Designing a minibinder against an EFTu-like domain

The target is translation elongation factor EFTu-like domain-containing protein.

Target sequence: MEEGKLIGKVTHYFGKIGVAVIQLEDTLKVGDTIRIVGGQTDFTQTIESMEIEHKKVQEAKAGESVGVKVIQKVREGYKVYKL

Starting binder: GLEDELDIDEEEYGIALMGTVYLIEFEVLKNDKSEEAKKKAEELIEKFREALKDKEFRKKIKEKYKELKKKGGTLDEFAEVILELFKEYLKKNQ

Here is the predicted structure of the unmutated complex.
């Protein structure tokens, strides 16, 4: 089992468009691989793009919320790890 | 009341704006993934960013936020309402 570093949690999911909002407690960059875990959900994906508010960003820091298109449905409270 | 006039939760606002940007992209690209469609989506998103600099546009967003909060509306609904306001903004500025 790969040990990721906990970097945040899902705080909202826009189901129509498949976008998770992640409240960060550590740095996340485009190109990083994340693991999202909660309930029966456990998957990894690489960050290809992310947004803060209405602007695309290459890096986000602790305390910020980012929008990320996700490959599986998620729910509020799911934990996000950086691998 | 007067205390209702000023307050929008900045975190919710930011999340809803994020949602609206993704909705613009989704609407343009759902049936057309061409480079031309991608450029159109980018143009519309930029127009949305310019609209957000307009004080009257932001005022309308805040008014809709207050209405939705009173009805128990969701962030998804708020993002969609912002998109509707943006479409109205575009029609007025043609």
């Amino acid at each position: 089992m790969e040990e990721g570093k906990l970097i945040g949690k899902v705080t909202h999911y826009f189901g129509k468009i498949g976008v998770a909002v992640i409240q960060l407690e550590d740095t996340l960059k485009v190109g990083d691989t994340i693991r999202i875990v909660g309930g029966q959900t456990d998957f990894t994906q690489t960050i290809e793009s992310m947004e803060i508010e209405h602007k695309k960003v290459q890096e986000a820091k602790a305390g910020e919320s980012v929008g990320v298109k996700v490959i599986q449905k998620v729910r509020e409270g799911y934990k996000v790890y950086k691998l | 009341g007067l205390e209702d006039e000023l307050d929008i939760d900045e975190e919710e606002y930011g999340i809803a704006l994020m949602g609206t940007v993704y909705l613009i992209e989704f609407e343009v690209l759902k049936n057309d993934k061409s480079e031309e469609a991608k450029k159109k989506a980018e143009e519309l998103i930029e127009k949305f960013r310019e609209a957000l600099k307009d004080k009257e546009f932001r005022k309308k967003i805040k008014e809709k936020y207050k209405e939705l909060k009173k009805k128990g509306g969701t962030l998804d609904e708020f993002a969609e309402v912002i998109l509707e306001l943006f479409k109205e903004y575009l029609k007025k500025n043609q």

All structures and binding effects here are computed, and none comes from an experiment.

1. M18->L + L52->G ranks lower than the starting design. In the binder's first helix, M18 lies against target E51, I52, E53, V66 and G67, with a backbone hydrogen bond to E53. Leucine touches only target V21 and E51, while glycine gives up binder L52's contact with target H54. Either loss could matter. Changes carry forward only when a candidate ranks higher, so the start remains the running best.

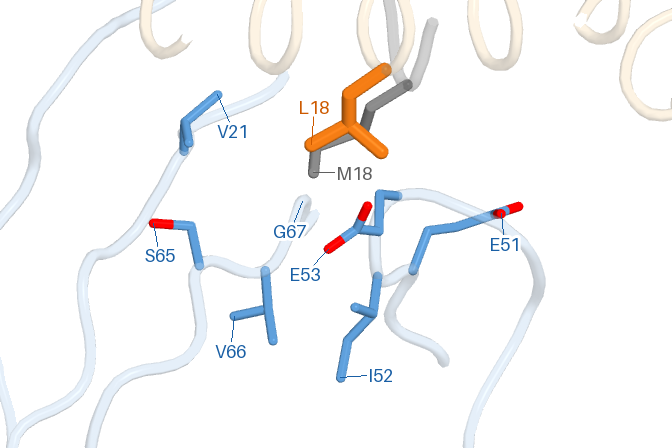
M18->L near target V21, E51 and E53, with the old side chain gray, the new one orange and target residues blue. Here and below, any dashes link polar atoms that lie close in one sampled model; the text follows the consensus of the predictions, so the two can differ.

2. With E25->D + L75->Q, predicted affinity falls sharply. Binder E25 normally forms a salt bridge with target K69, and binder L75 rests on target H12. A shorter acid and a polar amide might weaken both, but the candidate yields no reliable complex to inspect.

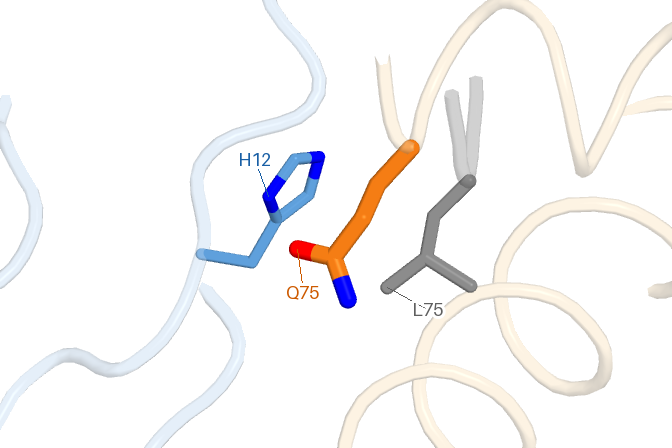
L75->Q beside target H12.

3. M18->R + L52->Y + L75->H ranks far lower. The binder cannot be placed with confidence. All three changes add charge or polarity where hydrophobic side chains met the target, which may be the problem.

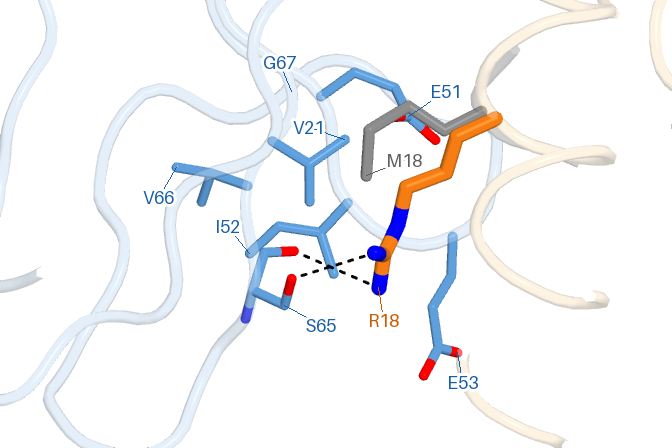
M18->R near target V21, I52 and V66.

4. M18->K + E80->M is computed to be strongly unfavorable, and the binding mode is uncertain. Lysine would bring a charge into methionine's packing site, while replacing binder E80 removes the acid that paired with target K16.

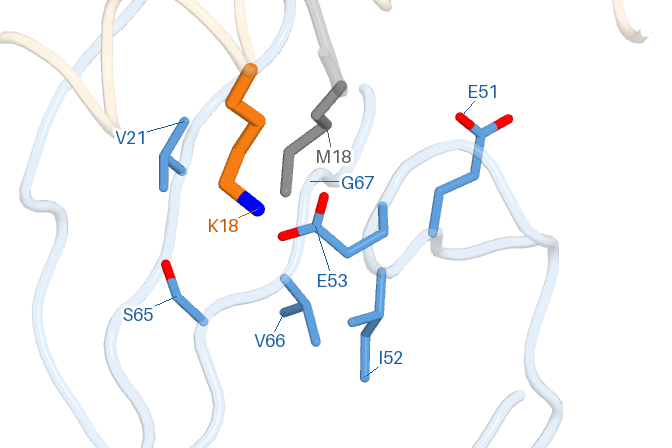
M18->K near target E51, I52 and E53.

5. M18->Y + E77->A + E80->T ranks far lower, again without a dependable structure. Binder E77 had no stable contact, so likelier causes are an oversized ring at position 18 or the missing salt bridge to target K16.

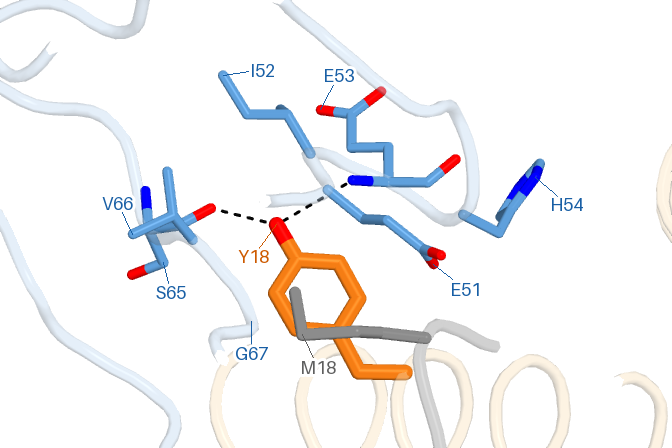
M18->Y near target I52, E53 and H54.

6. With E3->F + M18->I, predicted affinity rises sharply, and this becomes the running best. Binder I18 sits against target V21 and E53, without methionine's backbone hydrogen bond. Binder I15 gains target H12 and binder R49 pairs with target E51, although binder Y22 leaves target I17. A compact, branched hydrophobe may suit these strands. Position 3 makes no steady contact here, but the two changes cannot be separated.

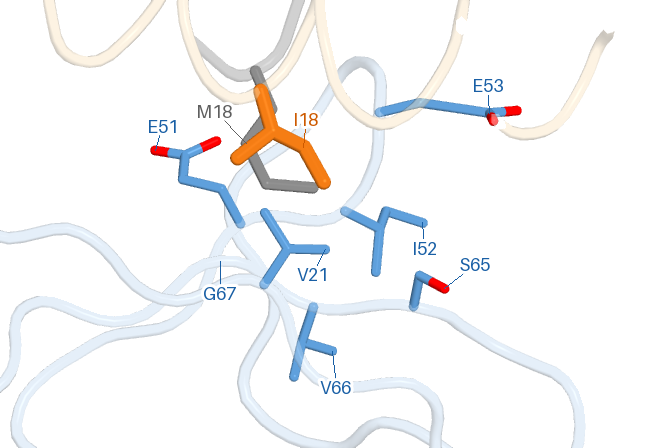
M18->I near target V21, E53 and V66.

7. D9->P + E10->P + G14->R ranks higher, and all three changes join the running best. Where glycine made no contact, binder R14 lies along target E53 and forms a salt bridge with it. Binder E11 gains a hydrogen bond to target S65, and binder I18 reaches target V66. The prolines make no steady contact, though they may stiffen the start of the first helix.

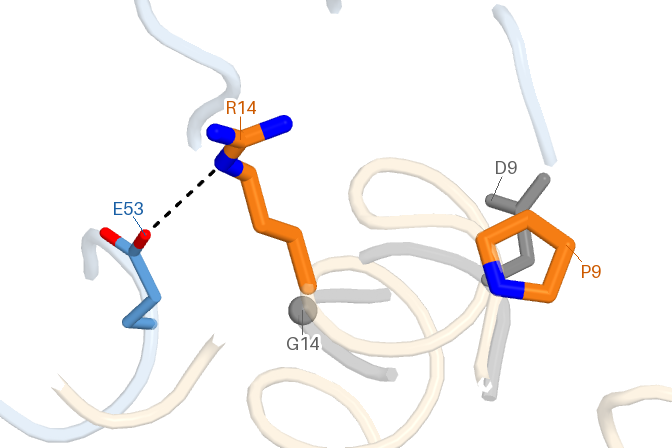
G14->R and D9->P, shown with target E53.

8. F3->L + L52->F + D76->E is computed to be unfavorable. Binder F3 now rests on target E53, which leucine only grazes, and neither residue at 52 holds a contact. In the fourth helix, the longer E76 trades a hydrogen bond to target H12 for one to the target G15 backbone. Binder I18 also loses target E53 and binder A79 loses target F14, suggesting a looser fit.

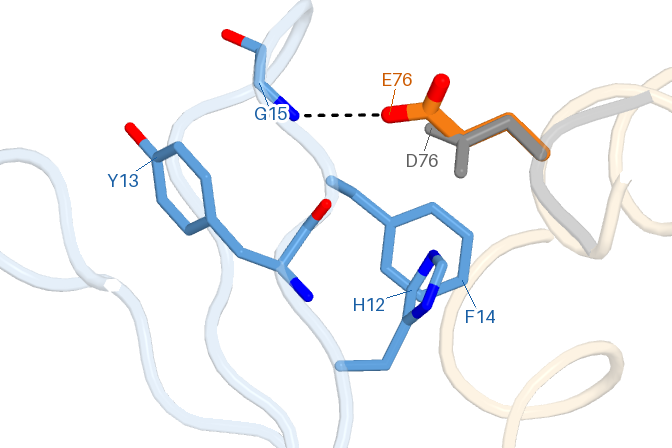
D76->E near target H12, F14 and G15.

9. F3->E + I18->Y ranks far below the running best, with no trustworthy placement. Glutamate could be repelled by target E53, and tyrosine may be too large for isoleucine's site among target V21, I52, E53 and V66.

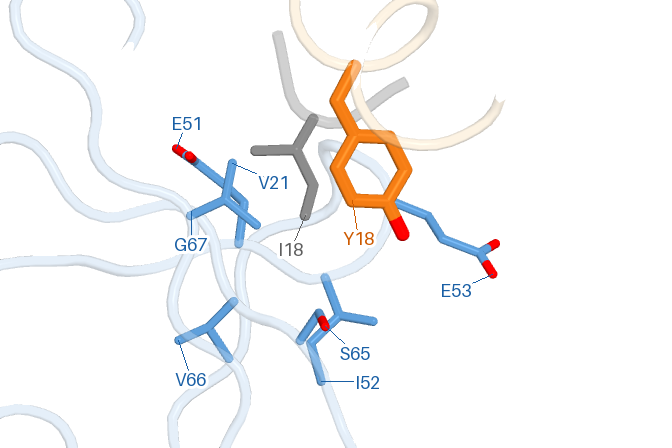
I18->Y near target V21, I52 and V66.

10. E5->D + F26->Y + E80->D leaves predicted affinity about the same and is not kept. Binder Y26 retains target I17 but loses target K16, and the shorter binder D80 no longer pairs with that lysine. Position 5 stays off the interface. The contacts with target K16 therefore seem to contribute little.

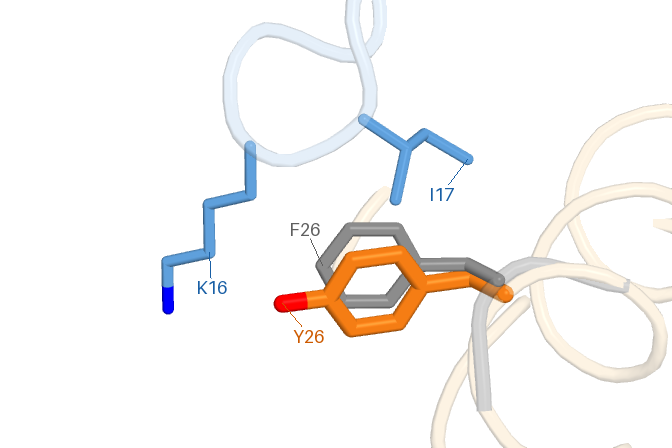
F26->Y beside target K16 and I17.

11. I15->L + Y22->H is computed to be strongly unfavorable. Leucine loses isoleucine's contact with target F14. Binder Y22 spans target V19, E51, G67 and K69 and hydrogen-bonds to the G67 backbone, whereas histidine bonds to E51 and leaves K69. Binder E25 switches from target K69 to K56 and ends up near target E51, where like charges may repel.

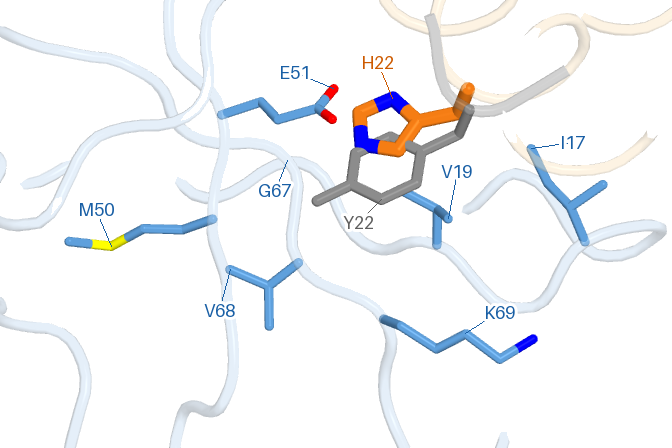
Y22->H among target V19, E51, G67 and K69.

12. For R14->Y + R49->L, predicted affinity falls steeply. Tyrosine touches target I52, E53 and S65 and bonds to the E53 backbone, but cannot form the salt bridge. In the second helix, leucine still meets target H54 but loses arginine's bond to its backbone and the contact with target K55. Binder E11 and I18 lose contacts too, and the new packing apparently does not compensate.

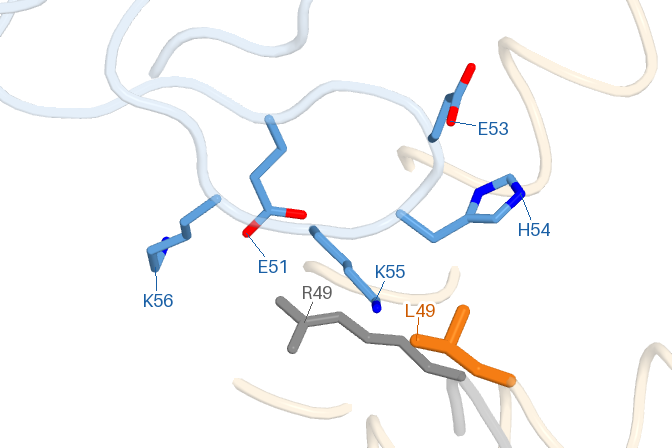
R49->L near target H54 and K55.

13. R14->N + Y22->H + L52->S ranks far lower. Asparagine only brushes target E53 and S65, and serine scarcely reaches target H54. Histidine again gives up the bond to target G67, and binder E25 again moves from target K69 toward E51 and K56. Seeing this twice suggests that tyrosine helps position the neighboring glutamate.

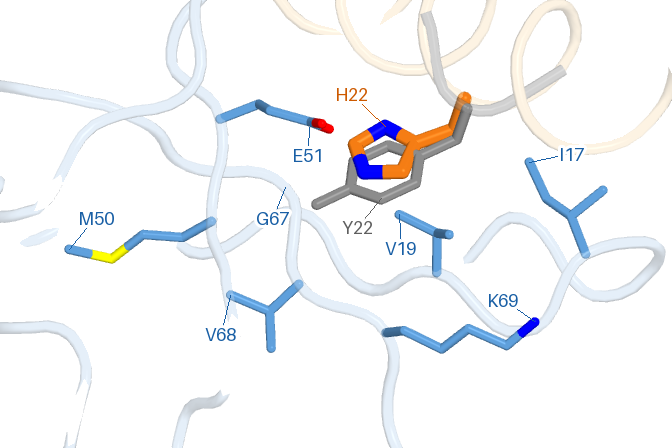
Y22->H near target E51, G67 and K69.

14. R14->K + E80->L ranks about level with the running best, which stays. Lysine keeps contact with target E53 without the salt bridge, and leucine lets go of target K16. Neither charge pair seems essential, so a long, positive side chain may be enough at binder position 14.

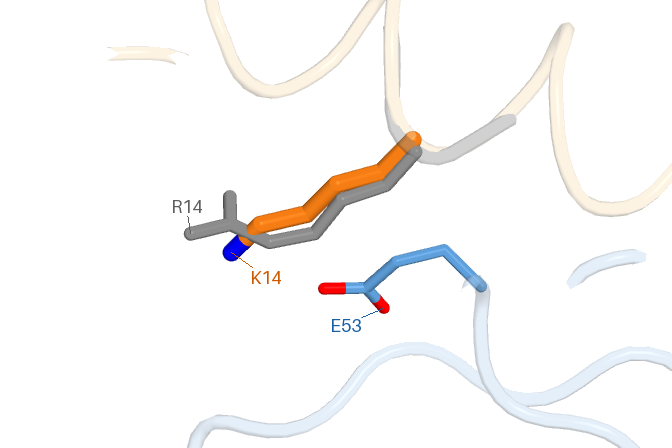
R14->K beside target E53.

15. With L75->F + D76->N, predicted affinity falls. Phenylalanine keeps target H12 and adds F14, while asparagine keeps the H12 hydrogen bond but leaves F14. This exchange does not clearly explain the result, though added bulk or lost charge might.

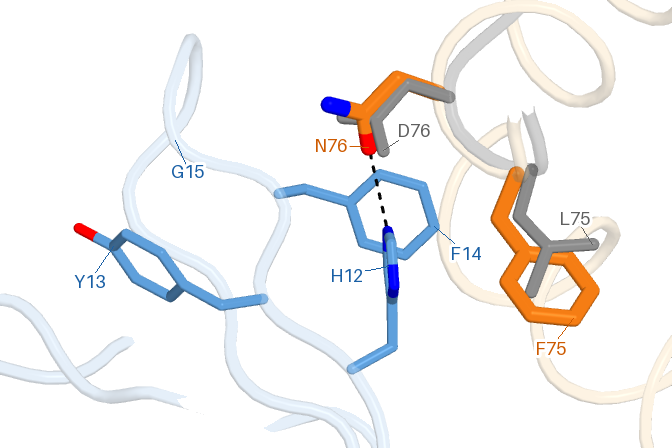
L75->F and D76->N near target H12 and F14.

16. E11->V + L23->V + E25->A is computed to be highly unfavorable. The hydrogen bond to target S65 disappears, the shorter binder V23 hardly reaches target I17, and alanine cannot pair with target K69. Binder A79 also leaves target F14. These losses may add up.

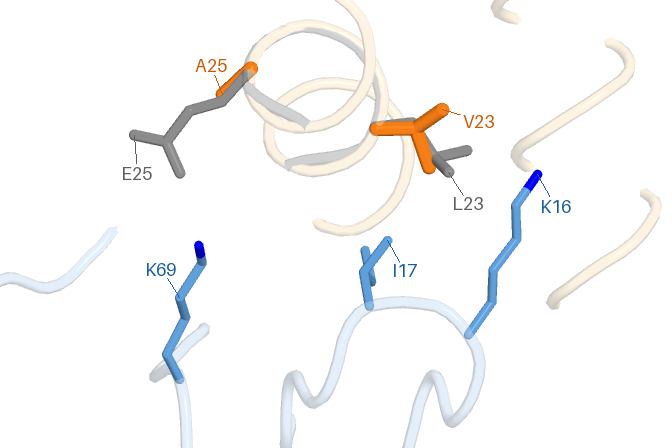
L23->V and E25->A near target K16, I17 and K69.

17. L17->F + R49->K ranks far lower. Both side chains at binder position 17 touch target E53. Lysine preserves the charge at 49 and the contact with target H54, but loses the H54 backbone bond and target K55. Binder E11 also loses target S65. As with leucine earlier, the pattern suggests that arginine's reach and hydrogen-bonding geometry matter, although neither change is tested alone.

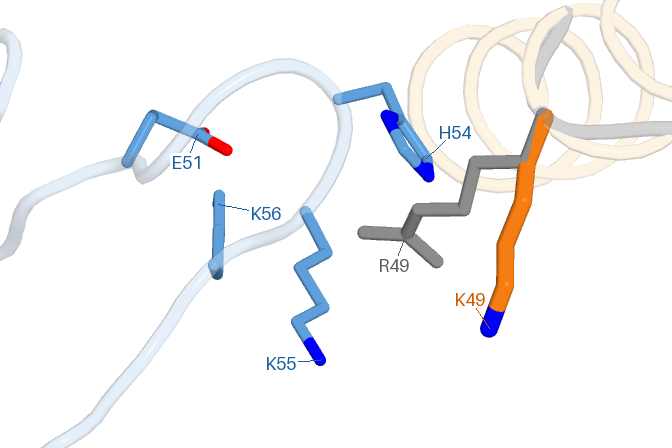
R49->K near target H54 and K55.

18. V21->D + Y22->N + F26->Y is computed to be unfavorable. Binder D21 trades valine's contact with target E51 for hydrogen bonds to target H54. Binder N22 keeps target V19 and bonds to E51, but abandons G67 and K69, while binder Y26 touches only target I17. Binder R14 and I18 both lose target E53, so the new bonds seem to come at the expense of packing.

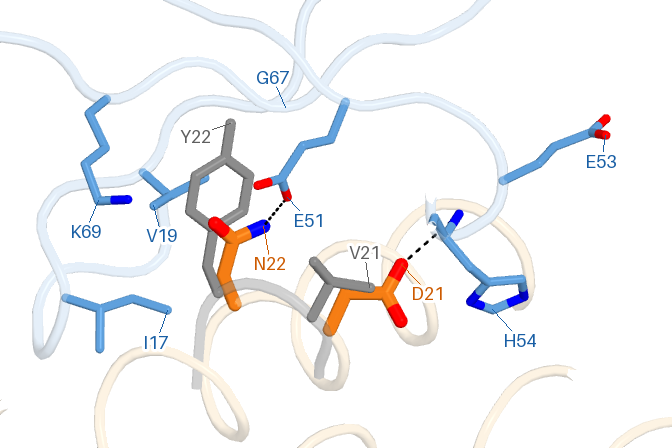
V21->D and Y22->N near target V19, E51 and H54.

19. With I18->M + G19->H + E25->I, predicted affinity falls sharply, and no reliable complex emerges. Methionine was accommodated in the starting design, so it is unlikely to be the whole cause. Histidine may crowd target F14 and I17, which binder G19 just grazes, and isoleucine cannot pair with target K69.

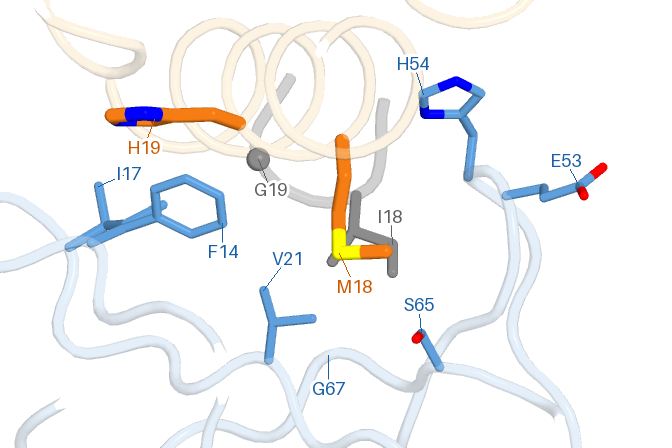
I18->M and G19->H near target F14, I17 and V21.

The best design overall is candidate 7, which carries E3->F + D9->P + E10->P + G14->R + M18->I. It ranks far higher than the start and has a confidently predicted interface.

Final binder: GLFDELDIPPEEYRIALIGTVYLIEFEVLKNDKSEEAKKKAEELIEKFREALKDKEFRKKIKEKYKELKKKGGTLDEFAEVILELFKEYLKKNQ

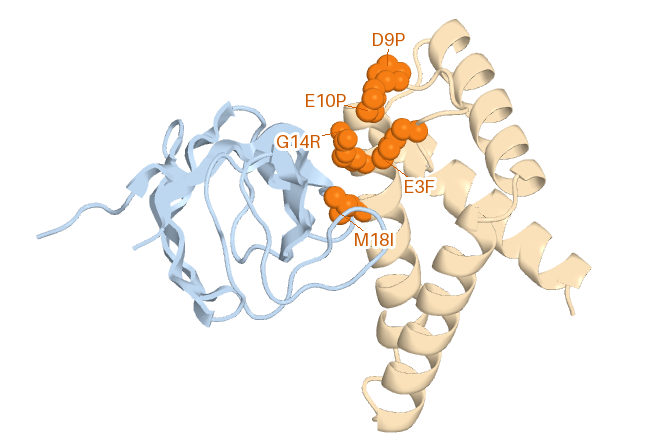
The final complex, with the target pale blue, the binder pale orange and the changed side chains as orange spheres.

The predictions favor a first helix that lays hydrophobic side chains across the target's strands: binder I15 on target H12, F14 and V21, a compact binder I18 among target V21, I52, E53 and V66, and binder Y22 reaching the target G67 backbone. Around these, they favor arginine or lysine at 14 beside target E53, arginine at 49 for the target H54 backbone, and glutamates at 11 and 25 for target S65 and K69. Binder L75 and D76 suit target H12, while contacts with target K16 appear dispensable.

They disfavor charged or aromatic residues at binder position 18, smaller polar replacements for Y22, replacing E25 or R49, and possibly bulk at 19. Since every candidate combines changes, each of these preferences is an inference.